The target was a surface-adhesin E family protein from Brevundimonas.

Target sequence: MRISMMAAAGAALAMTVAGAAAAQTPPANTGPYYIADGGAENAFIIAGGTRARRGDIGMVTAVVLISEAAQAESSGIARLDMAYEFQCSSNRLRNTSSGFYRPDGSLVEVLVNEPEWEPVAAGATSETMKRYACDGTLPEDAEPFADLGIVTQAYLSWAADQ

Starting binder sequence: RRRRRRRRRRRRLAELLAIADIFIDILIKFNVKPSDERIRERGMRLLQALIDAAGDGDDEAKREAIEDLYDRIAKRLSDDDDDDDDD

Structure prediction before any mutation:
């Protein structure tokens, strides 16, 4: 007797898409966290527990921390959680949803997108995220953080000195 | 209370435009040097969807907000090109 039947759960991450302005579920955001890039205006963090790969599609949430100076210019948005999908063989990406948060952690808005695929730029932060989403490859010398709050405070302190 | 409704819609529109602004900025930075028109066009389509989601508003306020955002995005794209010019 051949074992031939598998319940294939093709688990597309189902985001609730409602009419515009309707409340929607923000991207998943779970650690461990790894710093992928950082600058005076923002940092890009890998939400490591959000990694998934289904066939040729790699997935990860990028957590974007906004410096206090840049927050003042963006009406007080302190963090974006951005769900990304990557076509691993063709090296393309798209953002599928994003959550926007105030410094107190309250959710301001969720955007759900169905964009076209775009090429990953060589040397960009997106390439670092793609390597993790597709292959589980972490940035060189990556240090895991369990607590996003600790990473956030470290970044904000560092950015304030720049 | 028509003044209160108009004031809430203006505040909501301003908030959505600020969200769109930071969102487009991050999309560009995430994929460094995206001269790709598709990222820009996607940002503009998203902006229009956010404005439509704010509902029917004062047409003048909506027009002004759209023009301001266009100007800010256009300036960002122009600033990206300035360093590539001949001296």

All structures and binding outcomes here were computed predictions, and none was measured in an experiment.

## Trial 1

The edits were I19M/F30M/A49L. In the binder's first helix, Ile19 touched target Phe100 and Glu109, while Phe30 sat among target Phe44, Tyr84, Leu93, Thr125, Ser126 and Met129. Ala49, in the second helix, had no steady contact.

Computed binding was about unchanged, and the parent stayed. Met19 and Leu49 reached target Ile77 and Leu111, respectively, but Met30 lost Leu93 and Met129. The gains and losses may have cancelled.

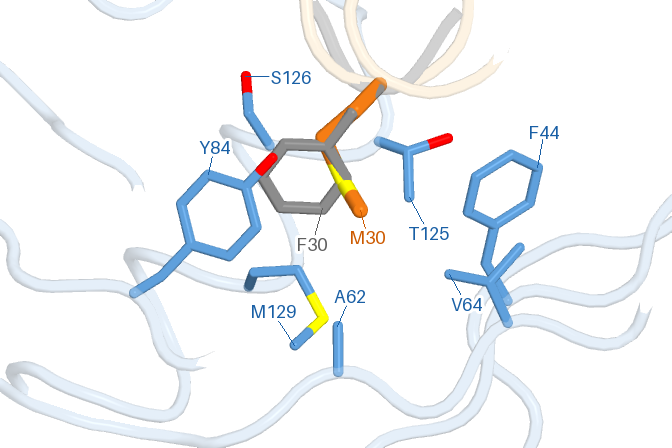
F30M is shown with the old side chain in gray, the new one in orange and target residues, including Phe44, Tyr84 and Met129, in blue. Here and below, any dashes link polar atoms that lie close in one sampled model; only those that persist from model to model count as bonds in the text.

## Trial 2

Before E15R/F23Y/F30I, binder Glu15 formed a salt bridge with target Arg102, Phe23 lay against target Met82, Asn95, Phe100 and Leu111, and Phe30 occupied the pocket by target Phe44.

The set was predicted to be neutral and was not kept. The pose shifted, with Arg15 pairing with target Glu109 and Tyr23 hydrogen-bonding to target Asn95 and Asn113. Ile30 held most of the pocket, suggesting that an aromatic ring was dispensable there.

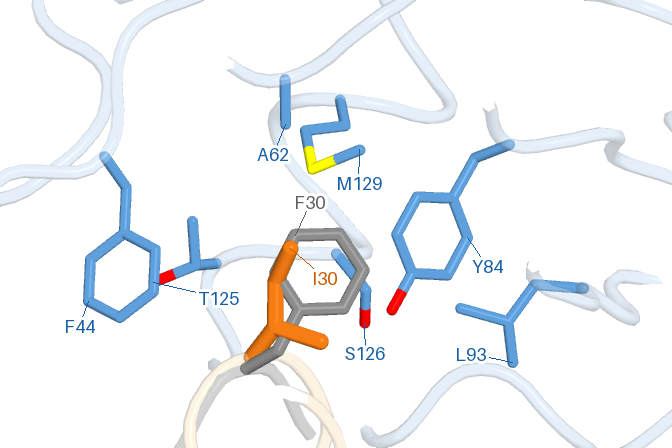
F30I is shown with target Phe44, Tyr84, Thr125 and Met129.

## Trial 3

R12V/K29L removed two positive charges from the first helix. Binder Arg12 had paired with target Glu109, while Lys29 had paired with target Glu41, hydrogen-bonded to Asn42 and rested on Phe44.

Predicted affinity decreased, so the parent remained. The variant could not be placed reliably on the target. Neither new side chain can form a salt bridge, a plausible cause, though the two losses could not be separated.

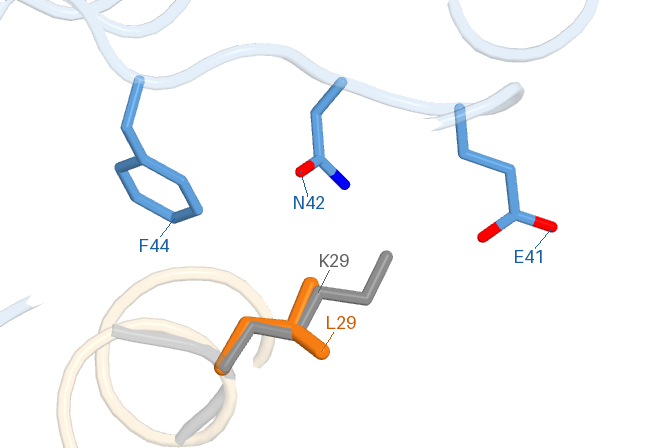
K29L is shown with target Glu41, Asn42 and Phe44.

## Trial 4

Next came E15W/I39Q/R42I. Binder Glu15 contacted target Arg102 and Val108. In the second helix, Ile39 had no steady partner, and Arg42 only grazed target Asn113, Pro115 and Glu118.

This was a poorer predicted binder and was dropped. Trp15 retained only Val108, and neither Gln39 nor Ile42 engaged the target. The pose moved, parting binder Ile22 from target Phe100 and binder Leu46 from target Leu111, which may explain the decline.

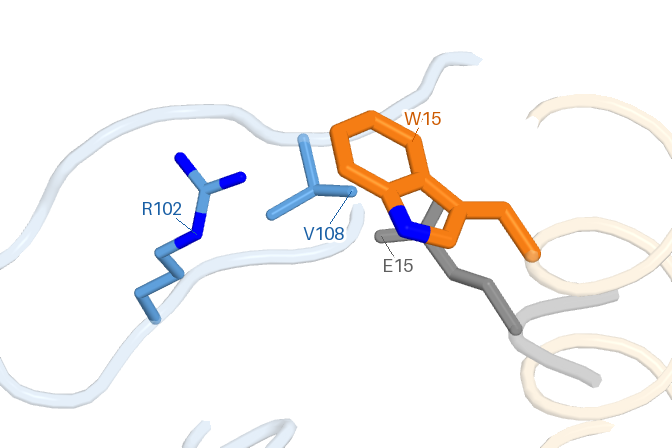
E15W is shown with target Arg102 and Val108.

## Trial 5

In K29R/D36T/A49R, only binder Lys29 had steady contacts to begin with, to target Glu41, Asn42 and Phe44. Asp36 and Ala49 belonged to the second helix.

Predicted affinity hardly moved, and the parent was retained. Arg29 preserved the salt bridge and hydrogen bond, as might be expected of another long, positive side chain. Arg49 reached target Asn113 and the Val112 backbone, with no evident net benefit.

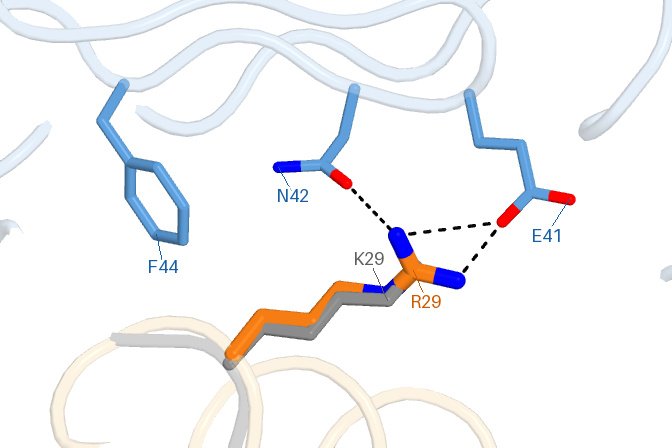
K29R is shown with target Glu41, Asn42 and Phe44.

## Trial 6

I22L/V32P/D79E spanned three parts of the binder. Ile22, in the first helix, touched target Ile66, Ser74 and Phe100. Val32, in the following loop, touched target Ala124, and Asp79, in the third helix, had no steady contact.

Computed binding went up, and this became the parent. Leu22 nestled among target Ile66, Gln71, Ile77 and Leu80, and Pro32 kept Ala124. Binder Ala18 and Ile19 gained target Ser75, while Arg12 and Glu15 lost their salt bridges. Leucine may have fitted this largely nonpolar patch better, and proline may have stiffened the loop, but neither was tested alone.

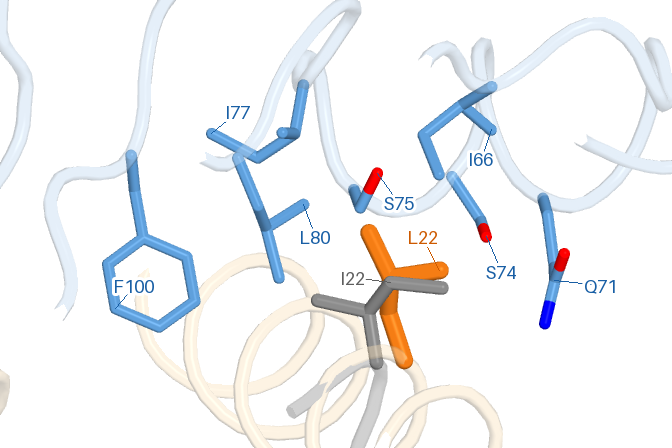
I22L is shown with target Ile66, Gln71, Ile77 and Leu80.

## Trial 7

E15L/I19S/F30W changed the first helix. Binder Glu15 now merely brushed target Ser74 and Ser75, Ile19 lay on target Ser75, Ile77 and Phe100, and Phe30 sat by target Phe44 and Tyr84.

The edits were predicted to impair binding and were discarded. Ser19 kept only Phe100. Trp30 added contacts, including a hydrogen bond to Tyr84, but the pose shifted and binder Leu22 lost target Gln71 and Leu80. Thinner packing at 19 or excess bulk at 30 could have been responsible.

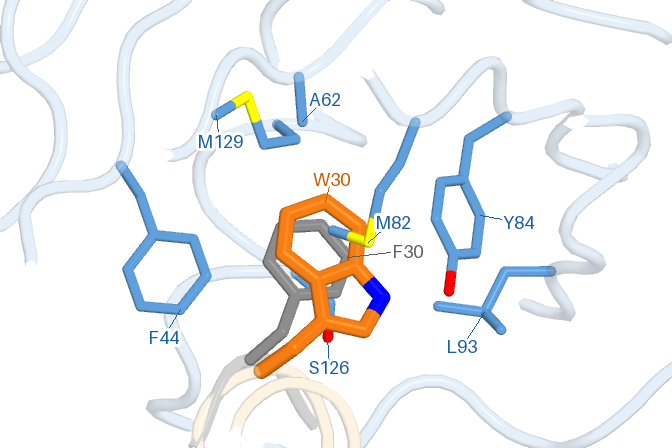
F30W is shown with target Phe44, Ala62, Met82 and Tyr84.

## Trial 8

F30W/N31F altered the end of the first helix and the start of the loop. Binder Phe30 made backbone hydrogen bonds with target Ser126. Asn31 touched target Leu93 and hydrogen-bonded to Ser126 and the backbones of Pro119 and Ala121.

Predicted affinity decreased sharply, and the parent stood. Trp30 bonded to target Tyr84 and Phe31 touched target Leu93 and Glu118, but all those earlier hydrogen bonds vanished. Phenylalanine cannot replace asparagine's amide, and the two large rings probably disturbed this polar anchor.

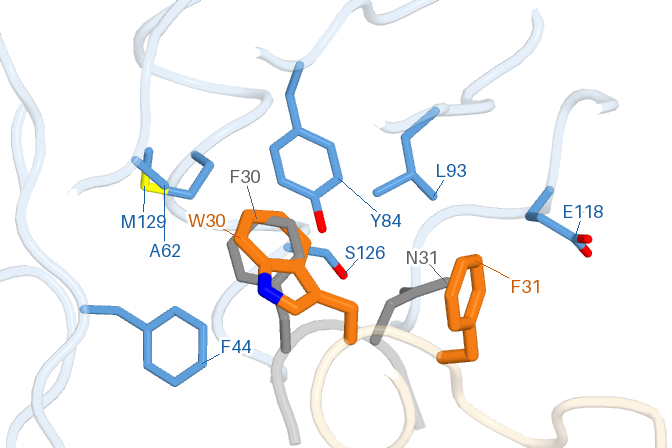
F30W and N31F are shown with target Tyr84, Leu93, Glu118 and Ser126.

## Trial 9

Before I26S/P34I, binder Ile26 pressed from the first helix against target Asn42, Phe44, Val64, Ile66, Leu80 and Met82. Pro34, in the loop, was in marginal contact with target Glu118.

The variant was a better predicted binder and replaced the parent. Ser26 only skimmed the patch, and Ile34 remained marginal. However, binder Phe23 gained target Ser98, and Phe30 gained target Ala62 and Met82. A smaller residue 26 may have let its neighbours settle in, although removing the loop proline could also have mattered.

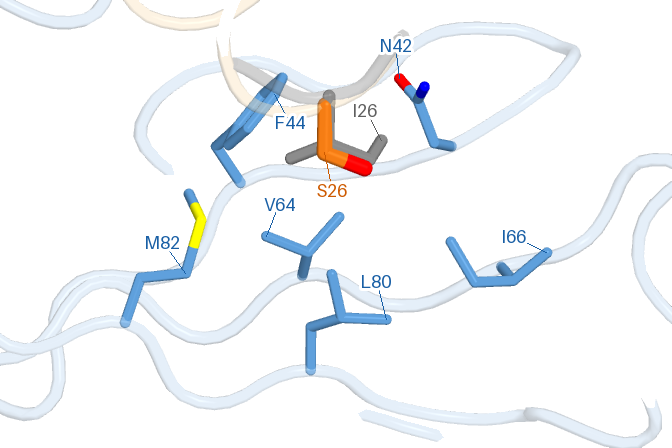
I26S is shown with target Phe44, Val64, Leu80 and Met82.

## Trial 10

F30D/R38Q replaced binder Phe30, enclosed by target residues including Phe44, Met82 and Tyr84, and Arg38, which touched target Pro115 and formed a salt bridge with Glu118 from the second helix.

Computed binding went down steeply, and the edits were rejected. No dependable pose emerged. Burying aspartate in a nonpolar pocket would likely be costly, and glutamine could not sustain the salt bridge.

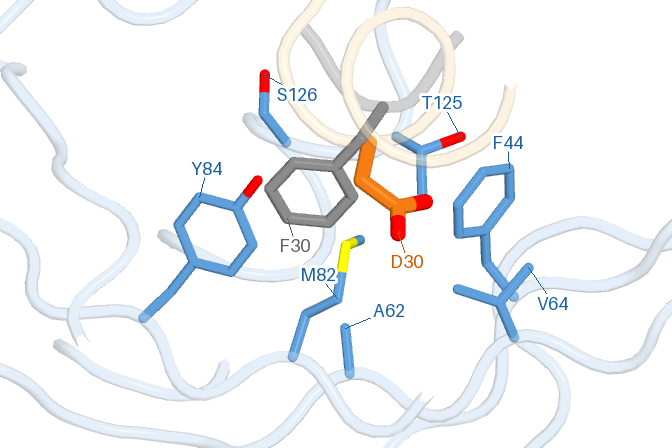
F30D is laid onto the earlier design's pose, with target Phe44, Met82 and Tyr84.

## Trial 11

With I19V/K29Y/P32A, the affected contacts were binder Ile19 on target Ser75, Ile77 and Phe100, binder Lys29 on target Glu41 and Phe44, and binder Pro32 on target Ala124.

The combination was predicted to be strongly deleterious and was set aside. Val19 kept only Phe100, Tyr29 lost the salt bridge, and Ala32 made only faint contact. Binder Leu22 also left target Ile66 and Gln71. The salt bridges of binder Arg12 and Glu15 returned, but apparently could not compensate.

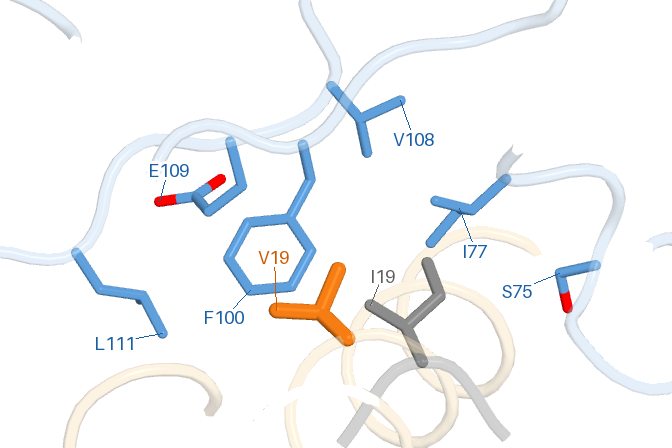
I19V is shown with target Ser75, Ile77 and Phe100.

## Trial 12

A18M/K29A involved binder Ala18, which faced target Ser74 and Ser75, and Lys29, still paired with target Glu41 and resting on Phe44.

The result was a poorer predicted binder, leaving the parent in place. Met18 touched target Glu73 and Ser74, and Ala29 kept only Phe44. Losing the salt bridge was a likely cost, though the larger Met18 may also have nudged the helix, since binder Leu22 lost target Gln71.

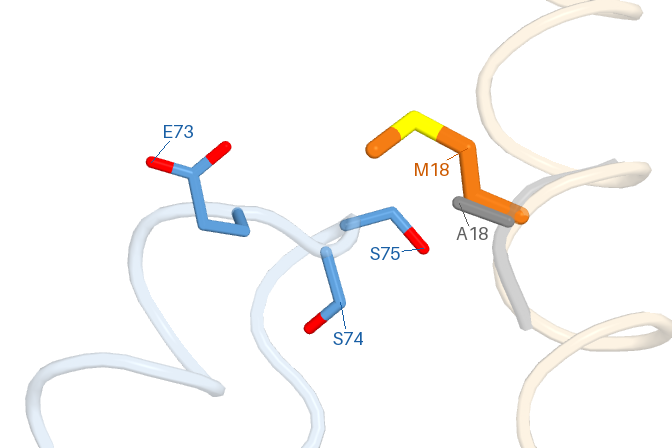
A18M is shown with target Glu73, Ser74 and Ser75.

## Trial 13

Ahead of L22T/F23L/P32L, binder Leu22 touched target Ile66, Gln71 and Ile77, Phe23 touched target Leu80, Ser98, Phe100 and Leu111, and Pro32 touched target Ala124.

Predicted affinity fell substantially, so nothing was carried forward. In a shifted pose, Thr22 retained only Ile77, Leu23 retained only Phe100, and Leu32 scarcely met the target. Shrinking two adjacent side chains probably left the nonpolar centre of the interface underfilled.

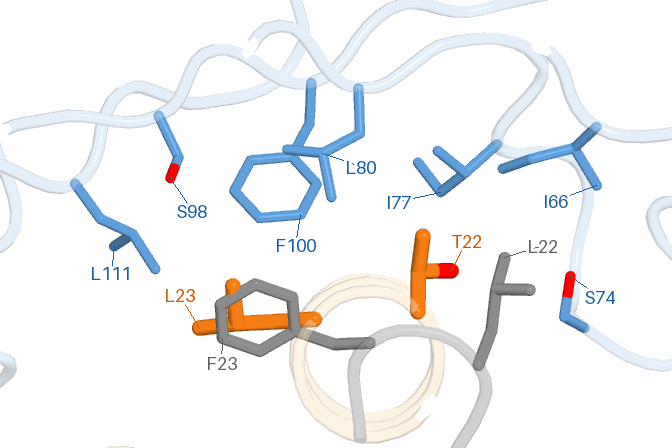
F23L and L22T are shown with target Ile66, Ile77, Phe100 and Leu111.

## Trial 14

The edits were E15T/F30H/K33E. Binder Glu15 lay loosely near target Ser74 and Ser75, Phe30 filled the pocket by target Phe44, and Lys33, in the loop, rested against target Pro119 and Ala121.

They were predicted to impair binding severely and were not adopted. The modelled placement was too uncertain to interpret. Histidine may have been too polar for the pocket, and Glu33 may have been repelled by the target's acidic loop around Glu118.

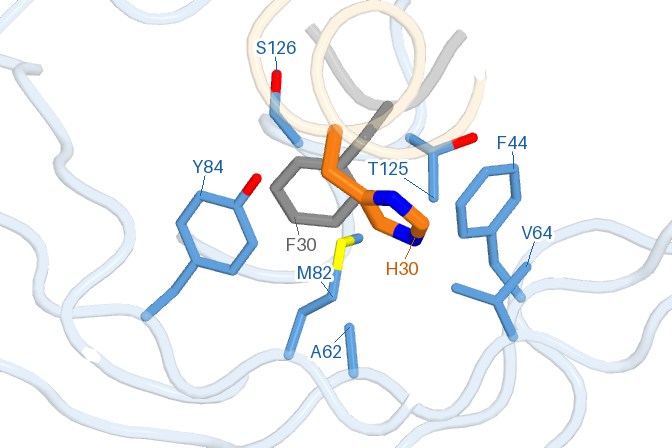
F30H is laid onto the earlier design's pose, with target Phe44, Met82 and Tyr84.

## Trial 15

L22A/K29R/E41M changed binder Leu22, set against target Ile66, Gln71 and Ile77, and Lys29, paired with target Glu41. The binder's own Glu41, in the second helix, hydrogen-bonded to target Asn113.

Computed binding went down, and the parent was kept. Ala22 touched only target Ser74, Arg29 switched its salt bridge to target Asp37, and Met41 had no steady partner. Because K29R had been tolerated in trial 5, the lost leucine packing seemed the likelier cause.

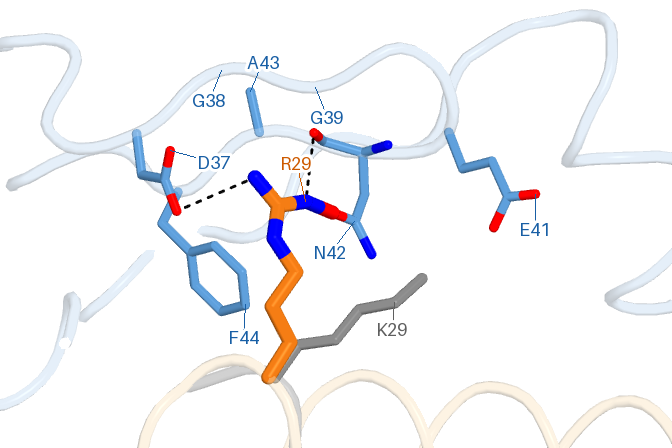
K29R is shown with target Asp37, Glu41, Asn42 and Phe44.

## Trial 16

F23Y/F30I revisited two edits from trial 2 on the current parent. Binder Phe23 contacted target Leu80, Ser98, Phe100 and Leu111, and Phe30 lined the pocket from target Phe44 to Met129.

The pair was predicted to be neutral and was not retained. Tyr23 again hydrogen-bonded to target Asn95 and Asn113, while binder Glu41 and Arg42 lost their bonds to those residues, possibly an even exchange. Ile30 made fewer contacts but preserved the backbone bonds to target Ser126.

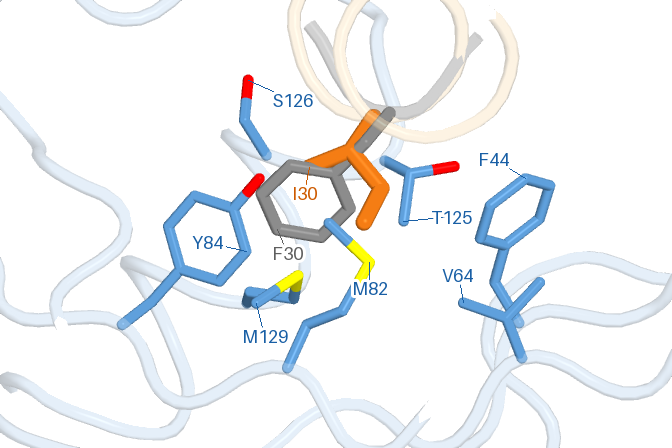
F30I is shown with target Phe44, Met82, Tyr84 and Ser126.

## Trial 17

I19V/L27D modified the first helix, where binder Ile19 touched target Ser75, Ile77 and Phe100, and Leu27 lightly brushed target Met82, Tyr84 and Asn95.

Predicted affinity decreased, and both edits were dropped. Val19 kept the same partners, while Asp27 lay loosely by Met82 and Tyr84, and binder Phe30 lost target Ala62 and Met82. A charge beside this nonpolar surface was probably unfavorable, though a cost from the shorter valine could not be excluded.

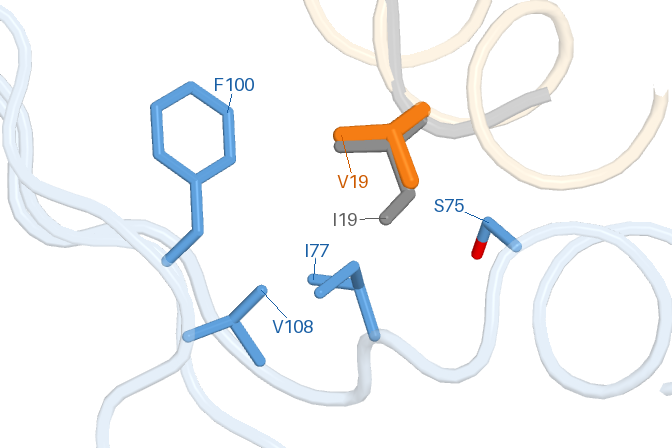
I19V is shown with target Ser75, Ile77 and Phe100.

## Trial 18

In L17V/F30I/R42M, binder Leu17 had no steady contact and Phe30 occupied its pocket by target Phe44. Arg42, in the second helix, hydrogen-bonded to target Asn95 and touched Asn113.

The edits were predicted to improve binding and were kept. Val17 still made no steady contact, Ile30 sat against target Phe44, Met82, Tyr84 and Ser126, and Met42 lay on target Asn95 and Pro115. Binder Phe23, Ser26 and Leu27 all closed on target Met82. F30I had twice appeared in neutral sets, so Met42 may have contributed, but no variant isolated it.

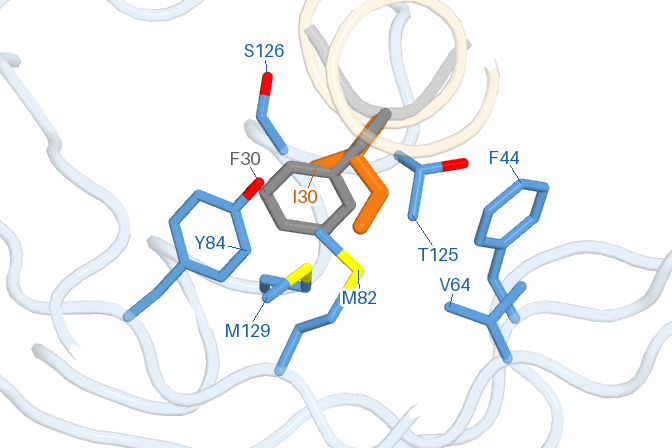
F30I is shown with target Phe44, Met82, Tyr84 and Ser126.

## Final design and target preferences

The best design came from trial 18 and carried L17V/I22L/I26S/F30I/V32P/P34I/R42M/D79E. It was a far better predicted binder than the start, with a confidently modelled interface.

Final binder sequence: RRRRRRRRRRRRLAELVAIADLFIDSLIKINPKISDERIREMGMRLLQALIDAAGDGDDEAKREAIEDLYDRIAKRLSEDDDDDDDD

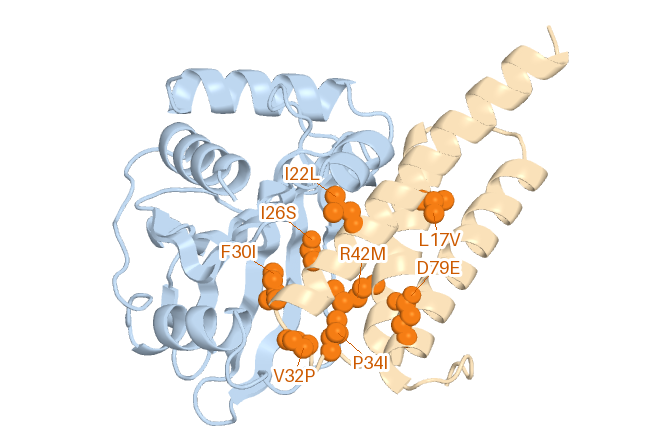
The whole final complex is shown with the target in pale blue, the binder in pale orange and side chains that differ from the start as orange spheres.

Most edits were tested in groups, so preferences at single positions remained inferences. The predictions favored a nonpolar face on the binder's first helix: Ile19 and Leu22 by target Ile77, and an aromatic residue 23 over target Met82, Phe100 and Leu111. They favored a small serine at 26 and a medium-sized nonpolar residue at 30, by target Phe44 and Tyr84, with its backbone bonded to target Ser126.

Around this core, the predictions favored a positive residue 29 near target Glu41, Asn31 bonding to the target's Pro119 and Ala121 backbones, and Pro32 against target Ala124. In the second helix, the best design held Arg38 against target Glu118 and Met42 against target Asn95 and Pro115. The salt bridges at binder positions 12 and 15 appeared dispensable.

The predictions disfavored variants with smaller side chains at binder positions 19, 22 or 23, aspartate at 27, an uncharged residue 29, aspartate, histidine or tryptophan at 30, or phenylalanine at 31.